Interviewer: What is the target, and where does the binder sit?

Designer: It is a peptidase S24/S26A/S26B/S26C domain-containing protein from Saccharospirillum. The binder, a 72-residue minibinder, lays its first helix across a partly hydrophobic patch of strands bordered by loops and a helix.

Interviewer: The target sequence is: MAVQLLGRSVAGPQLNLPLFIEGAEASQNAAATVDDSTGVDLNQLCLRYPDKTFFVAVETDAMIDAGIGPGDLLIAHQAQTARSGQIVIAAFQGELTVRELQLSPSPRLIAHHPDIEAVIIPDSETLTILGIVTQILRSVGY

The starting binder is: SEAERRAALALKDRFDLYMRLHNEFTKDPEITKPQIRAKVEEGMGELKKKYPKEITERQTQRMIRNLQALLN

Structure prediction before any mutation:
């Protein structure tokens, strides 16, 4: 196991919970069934680099067409740079902002909302990335 | 504009400070609330020199309270 097995403590207890794969019983690619219990630990799945991990509460619908909306909790990995297509947390106009980064043909921050235009970054010196979004947590049914 | 750029940089530097201190304090079982205050005041004081209009005393006090809460 990769998480903190070197005699170091790990944050919180390790929980292996059952994993089921939608449609696995009918697919030739099905490696997991209702009785395949390799387990899932959310800390291992979501928090690979705890020292660089932070959370962002989503307050706007600017990314609604990318499946990110108000009430969502984002797990982000602290980073100074990102690749095209990654969803980033950026400091823009003094505000913490969630956008898709695209670098071609020029750097821009793209909202996924029909009424919000992309922000073109005049040069790379003004692009201030805080992290890369890796997970979206949303409560449904509560 | 230059004011918008400076505001974004100040936010990033304050974020970086918070991340560093959060990681440091969660790994130090001997850290005390006065030590947390001192380290925040030192770091935010340096940021205030760099961004005098953007870094405020209220931001400093909020960071102190949030990081001291790690000990509760």

What are the outcomes based on?

Designer: All structures and effects here are computed, and none is confirmed by experiment. Each mutant is built on and compared with the template, the best design so far.

Interviewer: What do Lys12→Met, Met19→Leu and Asn23→His do to the binder?

Designer: They are expected to hurt badly. In the template, Lys12 lies against the target's Gln80, Thr128 and Leu130, Met19 meets its Lys52, Phe54 and Gln78, and Asn23 hydrogen-bonds to its Asp51 backbone. The mutant cannot be placed reliably, so its contacts are unknown.

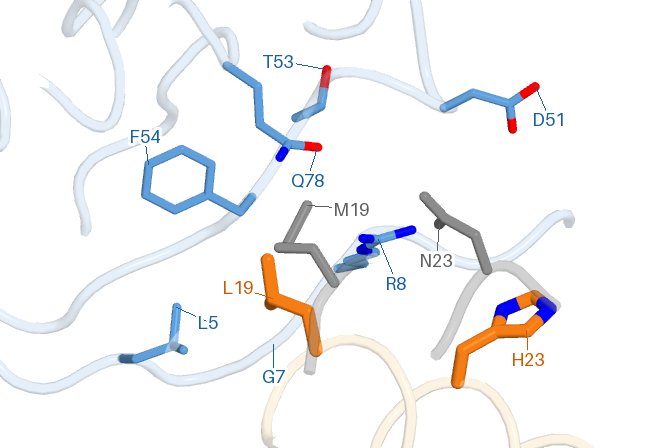
Met19→Leu and Asn23→His near target Asp51, Phe54 and Gln78, with old side chains gray, new ones orange and target residues blue. In every panel, a dashed line is a polar contact in that particular model; the text follows the consensus of the predictions, so the two can differ.

Interviewer: And Glu4→Tyr, Leu11→Ile and Lys27→Ile?

Designer: These too are expected to hurt greatly, leaving the binder's position uncertain. Glu4 normally touches target Gln93, while Leu11 nestles against target Ala91, Gly94, Glu95 and Leu96. Isoleucine cannot reproduce Lys27's salt bridge to target Asp51.

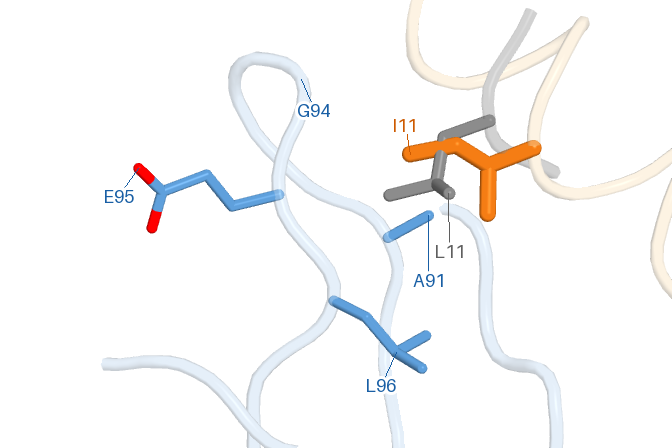
Leu11→Ile beside target Ala91, Gly94, Glu95 and Leu96.

Interviewer: What if Leu11→Ile comes with Glu4→Leu and Asn23→His?

Designer: That is expected to hurt, again without a dependable placement. Isoleucine branches nearer the backbone than leucine and may fit poorly beside target Leu96, but the Asn23 hydrogen bond is also at stake.

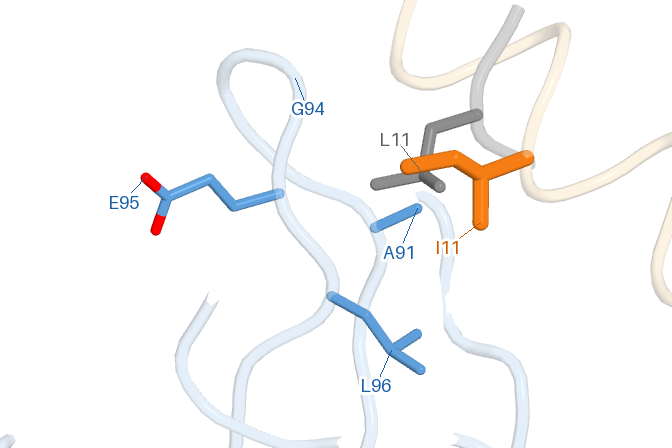
Leu11→Ile with target Ala91 and Leu96 nearby.

Interviewer: How about Ala8→Leu, Leu9→His and Lys27→His?

Designer: The combination is expected to hurt severely, and no clear arrangement emerges. Leu9 only grazes target Thr128, whereas Ala8 sits against target Ala91, where leucine may be too bulky. Mostly neutral histidine is also a poor salt-bridge substitute for Lys27.

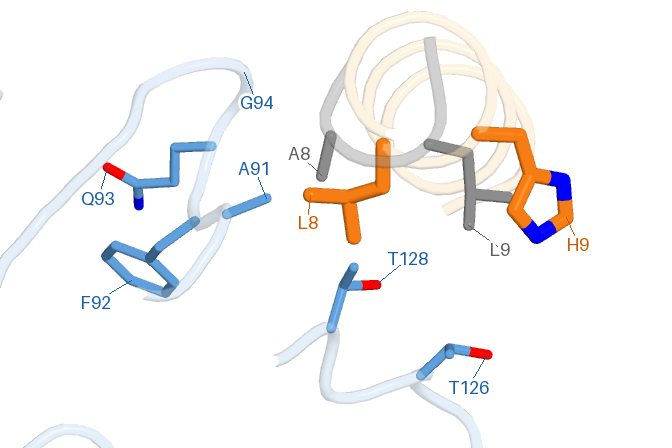
Ala8→Leu and Leu9→His near target Ala91, Phe92 and Thr128.

Interviewer: What follows from Ala7→Leu, Lys12→Leu and Asp16→Phe?

Designer: They are expected to hurt a great deal. Ala7 just brushes target Gly94, but Asp16 hydrogen-bonds to target Gln78, which a phenyl ring cannot replicate. Lost polar chemistry may matter, though the modelled complex is too uncertain to tell.

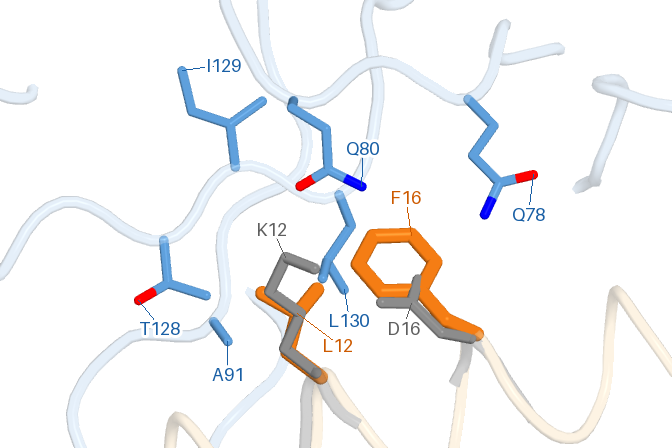
Lys12→Leu and Asp16→Phe, overlaid on the template's pose, near target Gln78, Gln80 and Leu130.

Interviewer: And Ala7→His, Asn23→Tyr and Lys27→Ser?

Designer: This set is expected to hurt sharply. Asn23 and Lys27 both engage target Asp51, so replacing them may loosen that end of the helix. There is no trustworthy placement to check this against.

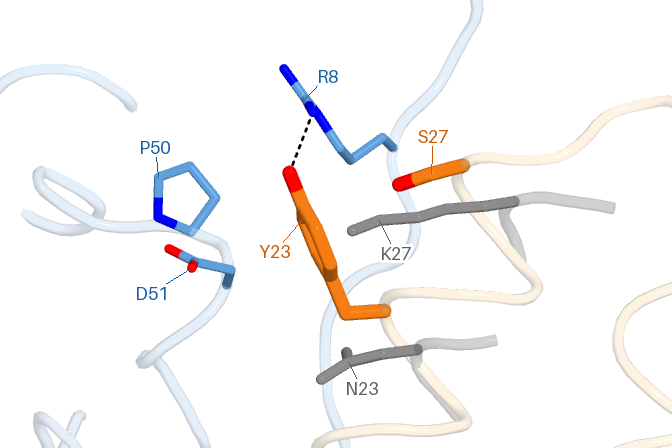
Asn23→Tyr and Lys27→Ser near target Arg8, Pro50 and Asp51.

Interviewer: How about Ala8→Asp, Thr26→Met and Glu41→Leu?

Designer: They are expected to help greatly, and this mutant becomes the template. The binder shifts, and Asp8 keeps alanine's contact with target Ala91, reaches Phe92 and hydrogen-bonds to the backbone of Gln93 and Gly94. A short carboxylate suits a loop's backbone NH groups. Binder positions 26 and 41 make no lasting target contact before or after, so Asp8 is the likeliest cause, although it is not tested alone.

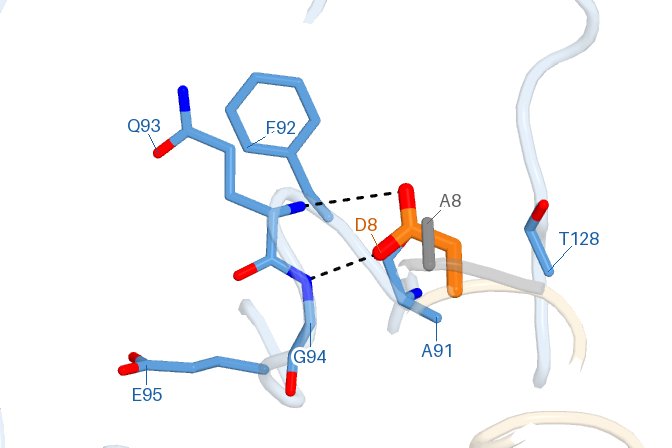
Ala8→Asp beside target Ala91, Phe92, Gln93 and Gly94.

Interviewer: On that template, what do Arg5→Ala, Lys12→Asp and His22→Asn do?

Designer: They are expected to hurt heavily, with no convincing docked position. Alanine cannot make Arg5's hydrogen bond to target Thr126, and aspartate lacks the long stem that Lys12 lays beside target Leu130. His22 only skims target Gly7 and Arg8, so it probably matters less.

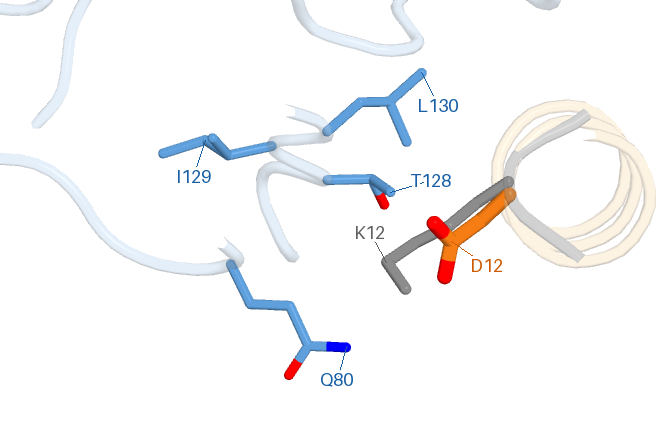
Lys12→Asp among target Gln80, Thr128, Ile129 and Leu130.

Interviewer: And Arg5→Lys, Tyr18→Phe and Ala38→Lys?

Designer: Together they are expected to hurt. Lys5 loses the bond to target Thr126, Phe18 loses tyrosine's contact with target Leu5, and position 38 stays off the interface. The binder moves, giving up Asp16's bond to target Gln78 and Asn23's close fit against target Asp51. Similar side chains may not be interchangeable here.

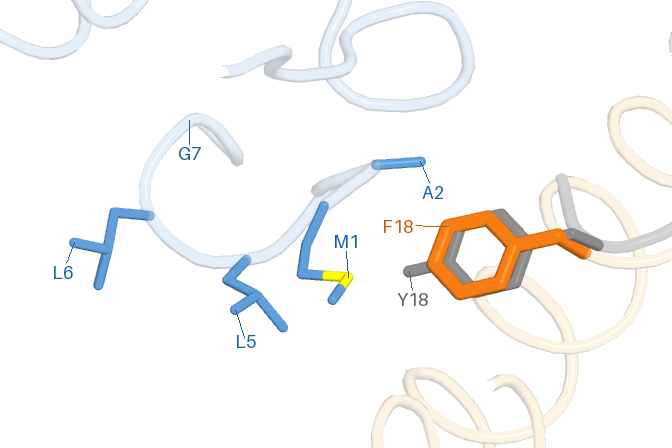
Tyr18→Phe near target Leu5, Leu6 and Gly7.

Interviewer: What about Ser1→Ala, Tyr18→Met and Asn23→Ala?

Designer: These are also expected to hurt. The binder shifts, losing Ser1's faint touch on target Glu125 and Tyr18's contact with target Leu5. Ala23 hardly reaches target Asp51, and its side chain cannot hydrogen-bond.

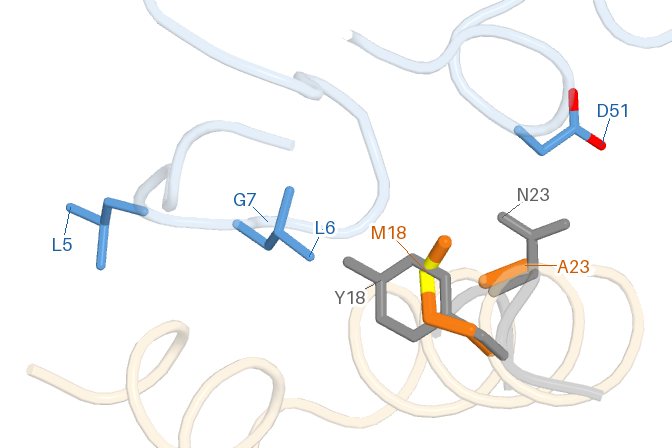
Tyr18→Met and Asn23→Ala near target Leu5 and Asp51.

Interviewer: How do Glu4→Val, Leu11→Asn and Lys12→Val fare?

Designer: They are expected to hurt substantially. Val4 still meets target Gln93, but Asn11 loses target Ala91 and Glu95, keeping Leu96, and Val12 misses target Gln80. Ala7 settles against target Gly94, while binder Asp16, Met19 and Asn23 lose contacts. The smaller side chains seem to fill the interface poorly.

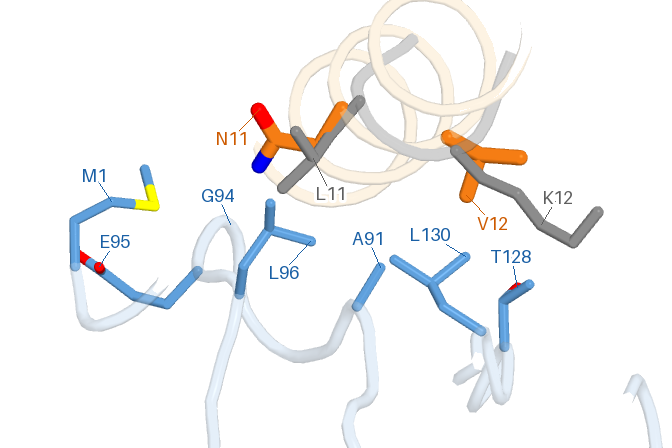
Leu11→Asn and Lys12→Val near target Leu96, Thr128 and Leu130.

Interviewer: And Leu11→Met, Asn23→Asp and Met26→Gln?

Designer: That trio is expected to hurt badly. Met11 retains leucine's partners, Gln26 brushes the target's Ser9 to Ala11, and Tyr18 and Met19 gain contact with target Arg8. However, Asp23 loses the backbone bond to target Asp51, and Asp16 its bond to target Gln78. Replacing a hydrogen-bond donor with a negative charge near another acid may be the problem.

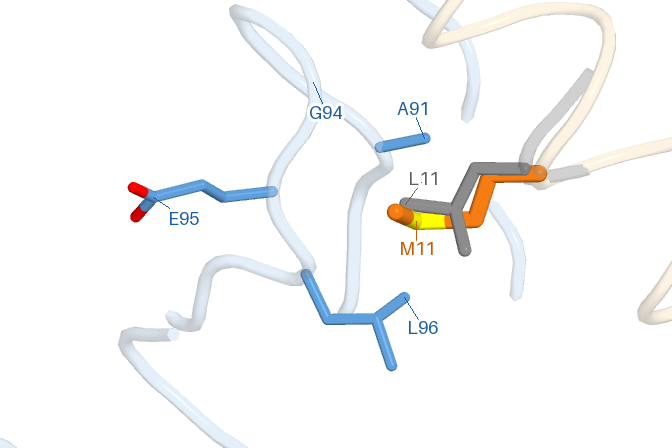
Leu11→Met beside target Ala91, Glu95 and Leu96.

Interviewer: What happens with Glu4→Asn, Arg5→Met and Leu11→Lys?

Designer: The mutations are expected to hurt. Asn4 keeps target Gln93, Met5 trades the bond to target Thr126 for contact with Glu125, and Lys11 retains only target Leu96, an unpromising partner for a charge. Lys12 exchanges target Gln80 for Ile129. Tyr18 and Met19 reach target Arg8, apparently without compensating.

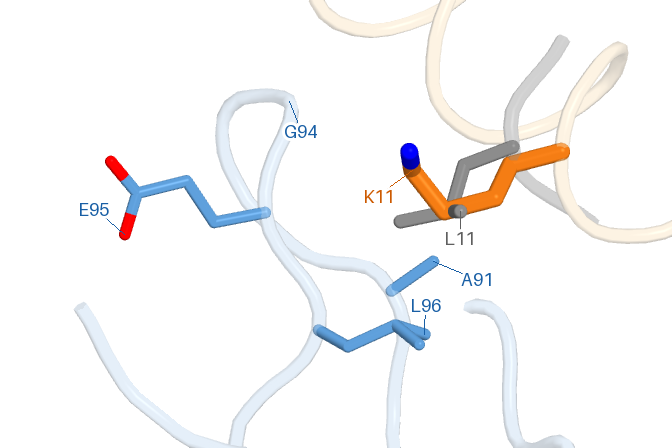
Leu11→Lys beside target Ala91, Glu95 and Leu96.

Interviewer: And Arg5→Met with Leu11→Ser and Phe15→Asn?

Designer: This is expected to hurt severely, and the binder has no reliable position. Phe15 ordinarily covers target Phe54, Gln78 and Leu130. Small polar residues there and at position 11 probably strip out the interface's hydrophobic centre.

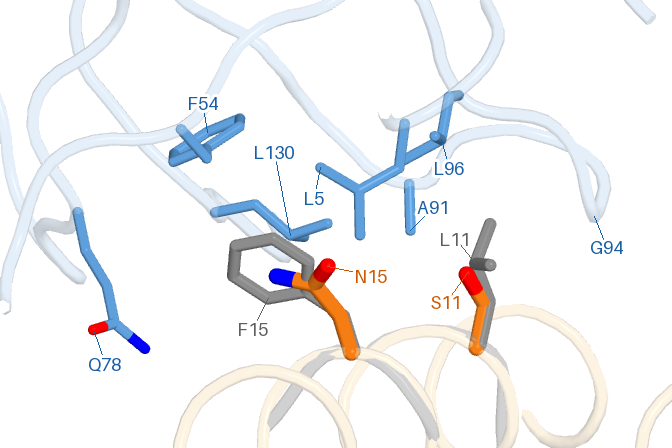
Phe15→Asn and Leu11→Ser, overlaid on the template's pose, near target Phe54, Leu96 and Leu130.

Interviewer: What about Asp8→Leu, Leu11→His and Asn23→His?

Designer: They are expected to hurt greatly, with the new contacts unresolved. Leucine cannot supply Asp8's hydrogen bonds to the target's Gln93 and Gly94, but the histidines also replace interface residues, so the cause is ambiguous.

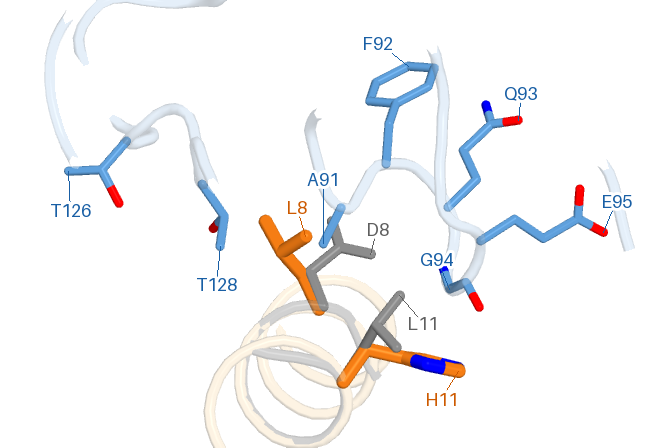
Asp8→Leu and Leu11→His, overlaid on the template's pose, near target Gln93, Gly94 and Leu96.

Interviewer: How do Ala7→Ser, Lys12→Arg and Phe15→Val fare?

Designer: Jointly they are expected to hurt a lot, and placement is again doubtful. Arginine preserves the charge but changes the shape, and valine may be too small to span target Phe54 and Leu130 as Phe15 does.

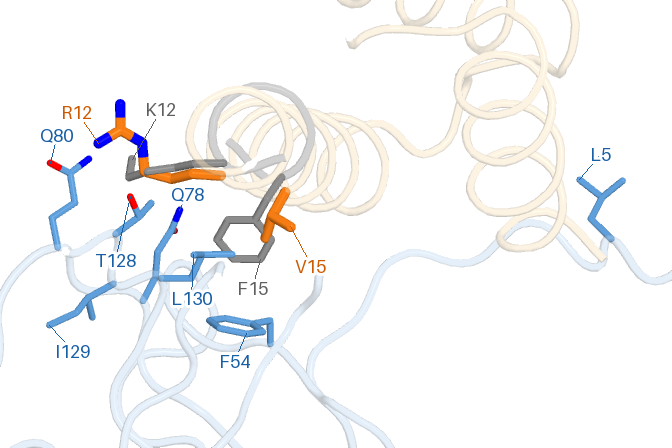
Lys12→Arg and Phe15→Val near target Phe54, Gln80 and Leu130.

Interviewer: And Glu4→Met, Asn66→Asp and Leu71→Arg?

Designer: These are expected to help, and all are carried forward. Met4 rests against target Gln93 as glutamate does, while positions 66 and 71, on the binder's third helix, have no persistent target contact either way. The contacts do not explain the gain.

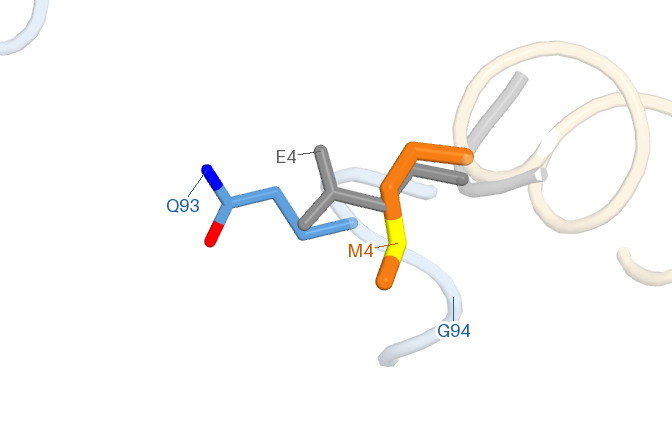
Glu4→Met beside target Gln93 and Gly94.

Interviewer: Which design is best overall?

Designer: That last mutant, which is predicted to be far better than the start. It carries Glu4→Met, Ala8→Asp, Thr26→Met, Glu41→Leu, Asn66→Asp and Leu71→Arg.

Its sequence is: SEAMRRADLALKDRFDLYMRLHNEFMKDPEITKPQIRAKVLEGMGELKKKYPKEITERQTQRMIRDLQALRN

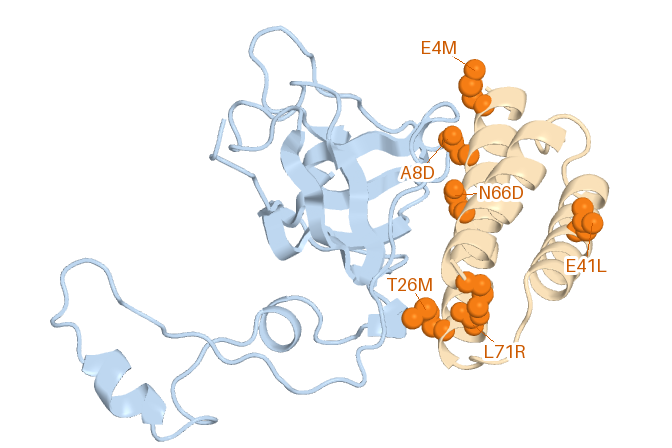
The final complex, with the target pale blue, the binder pale orange and side chains that differ from the start as orange spheres.

Interviewer: So what does this target want from a binder?

Designer: The predictions favor a helix with a hydrophobic centre and hydrogen bonds around it. Centrally, that means Leu11 against target Ala91 and Leu96, aromatic Phe15 across target Phe54 and Leu130, and the long side chains of Lys12 and Met19 alongside. Tyr18 meets the target's N-terminal stretch, at Leu6 in the final model.

For hydrogen bonds, they favor a short acceptor, Asp8, at the backbone of target Gln93 and Gly94, with Arg5 reaching target Thr126, Asp16 pairing with target Gln78, and Asn23 with the target's Asp51 backbone. Position 4 accepts methionine, and Lys27's starting salt bridge is absent from the final interface.

They disfavor replacing Leu11 or Lys12, shrinking Phe15, putting leucine at position 8, and sacrificing the bonds from Arg5, Asp16 or Asn23. Because the mutations always come in groups, each single-position preference remains an inference.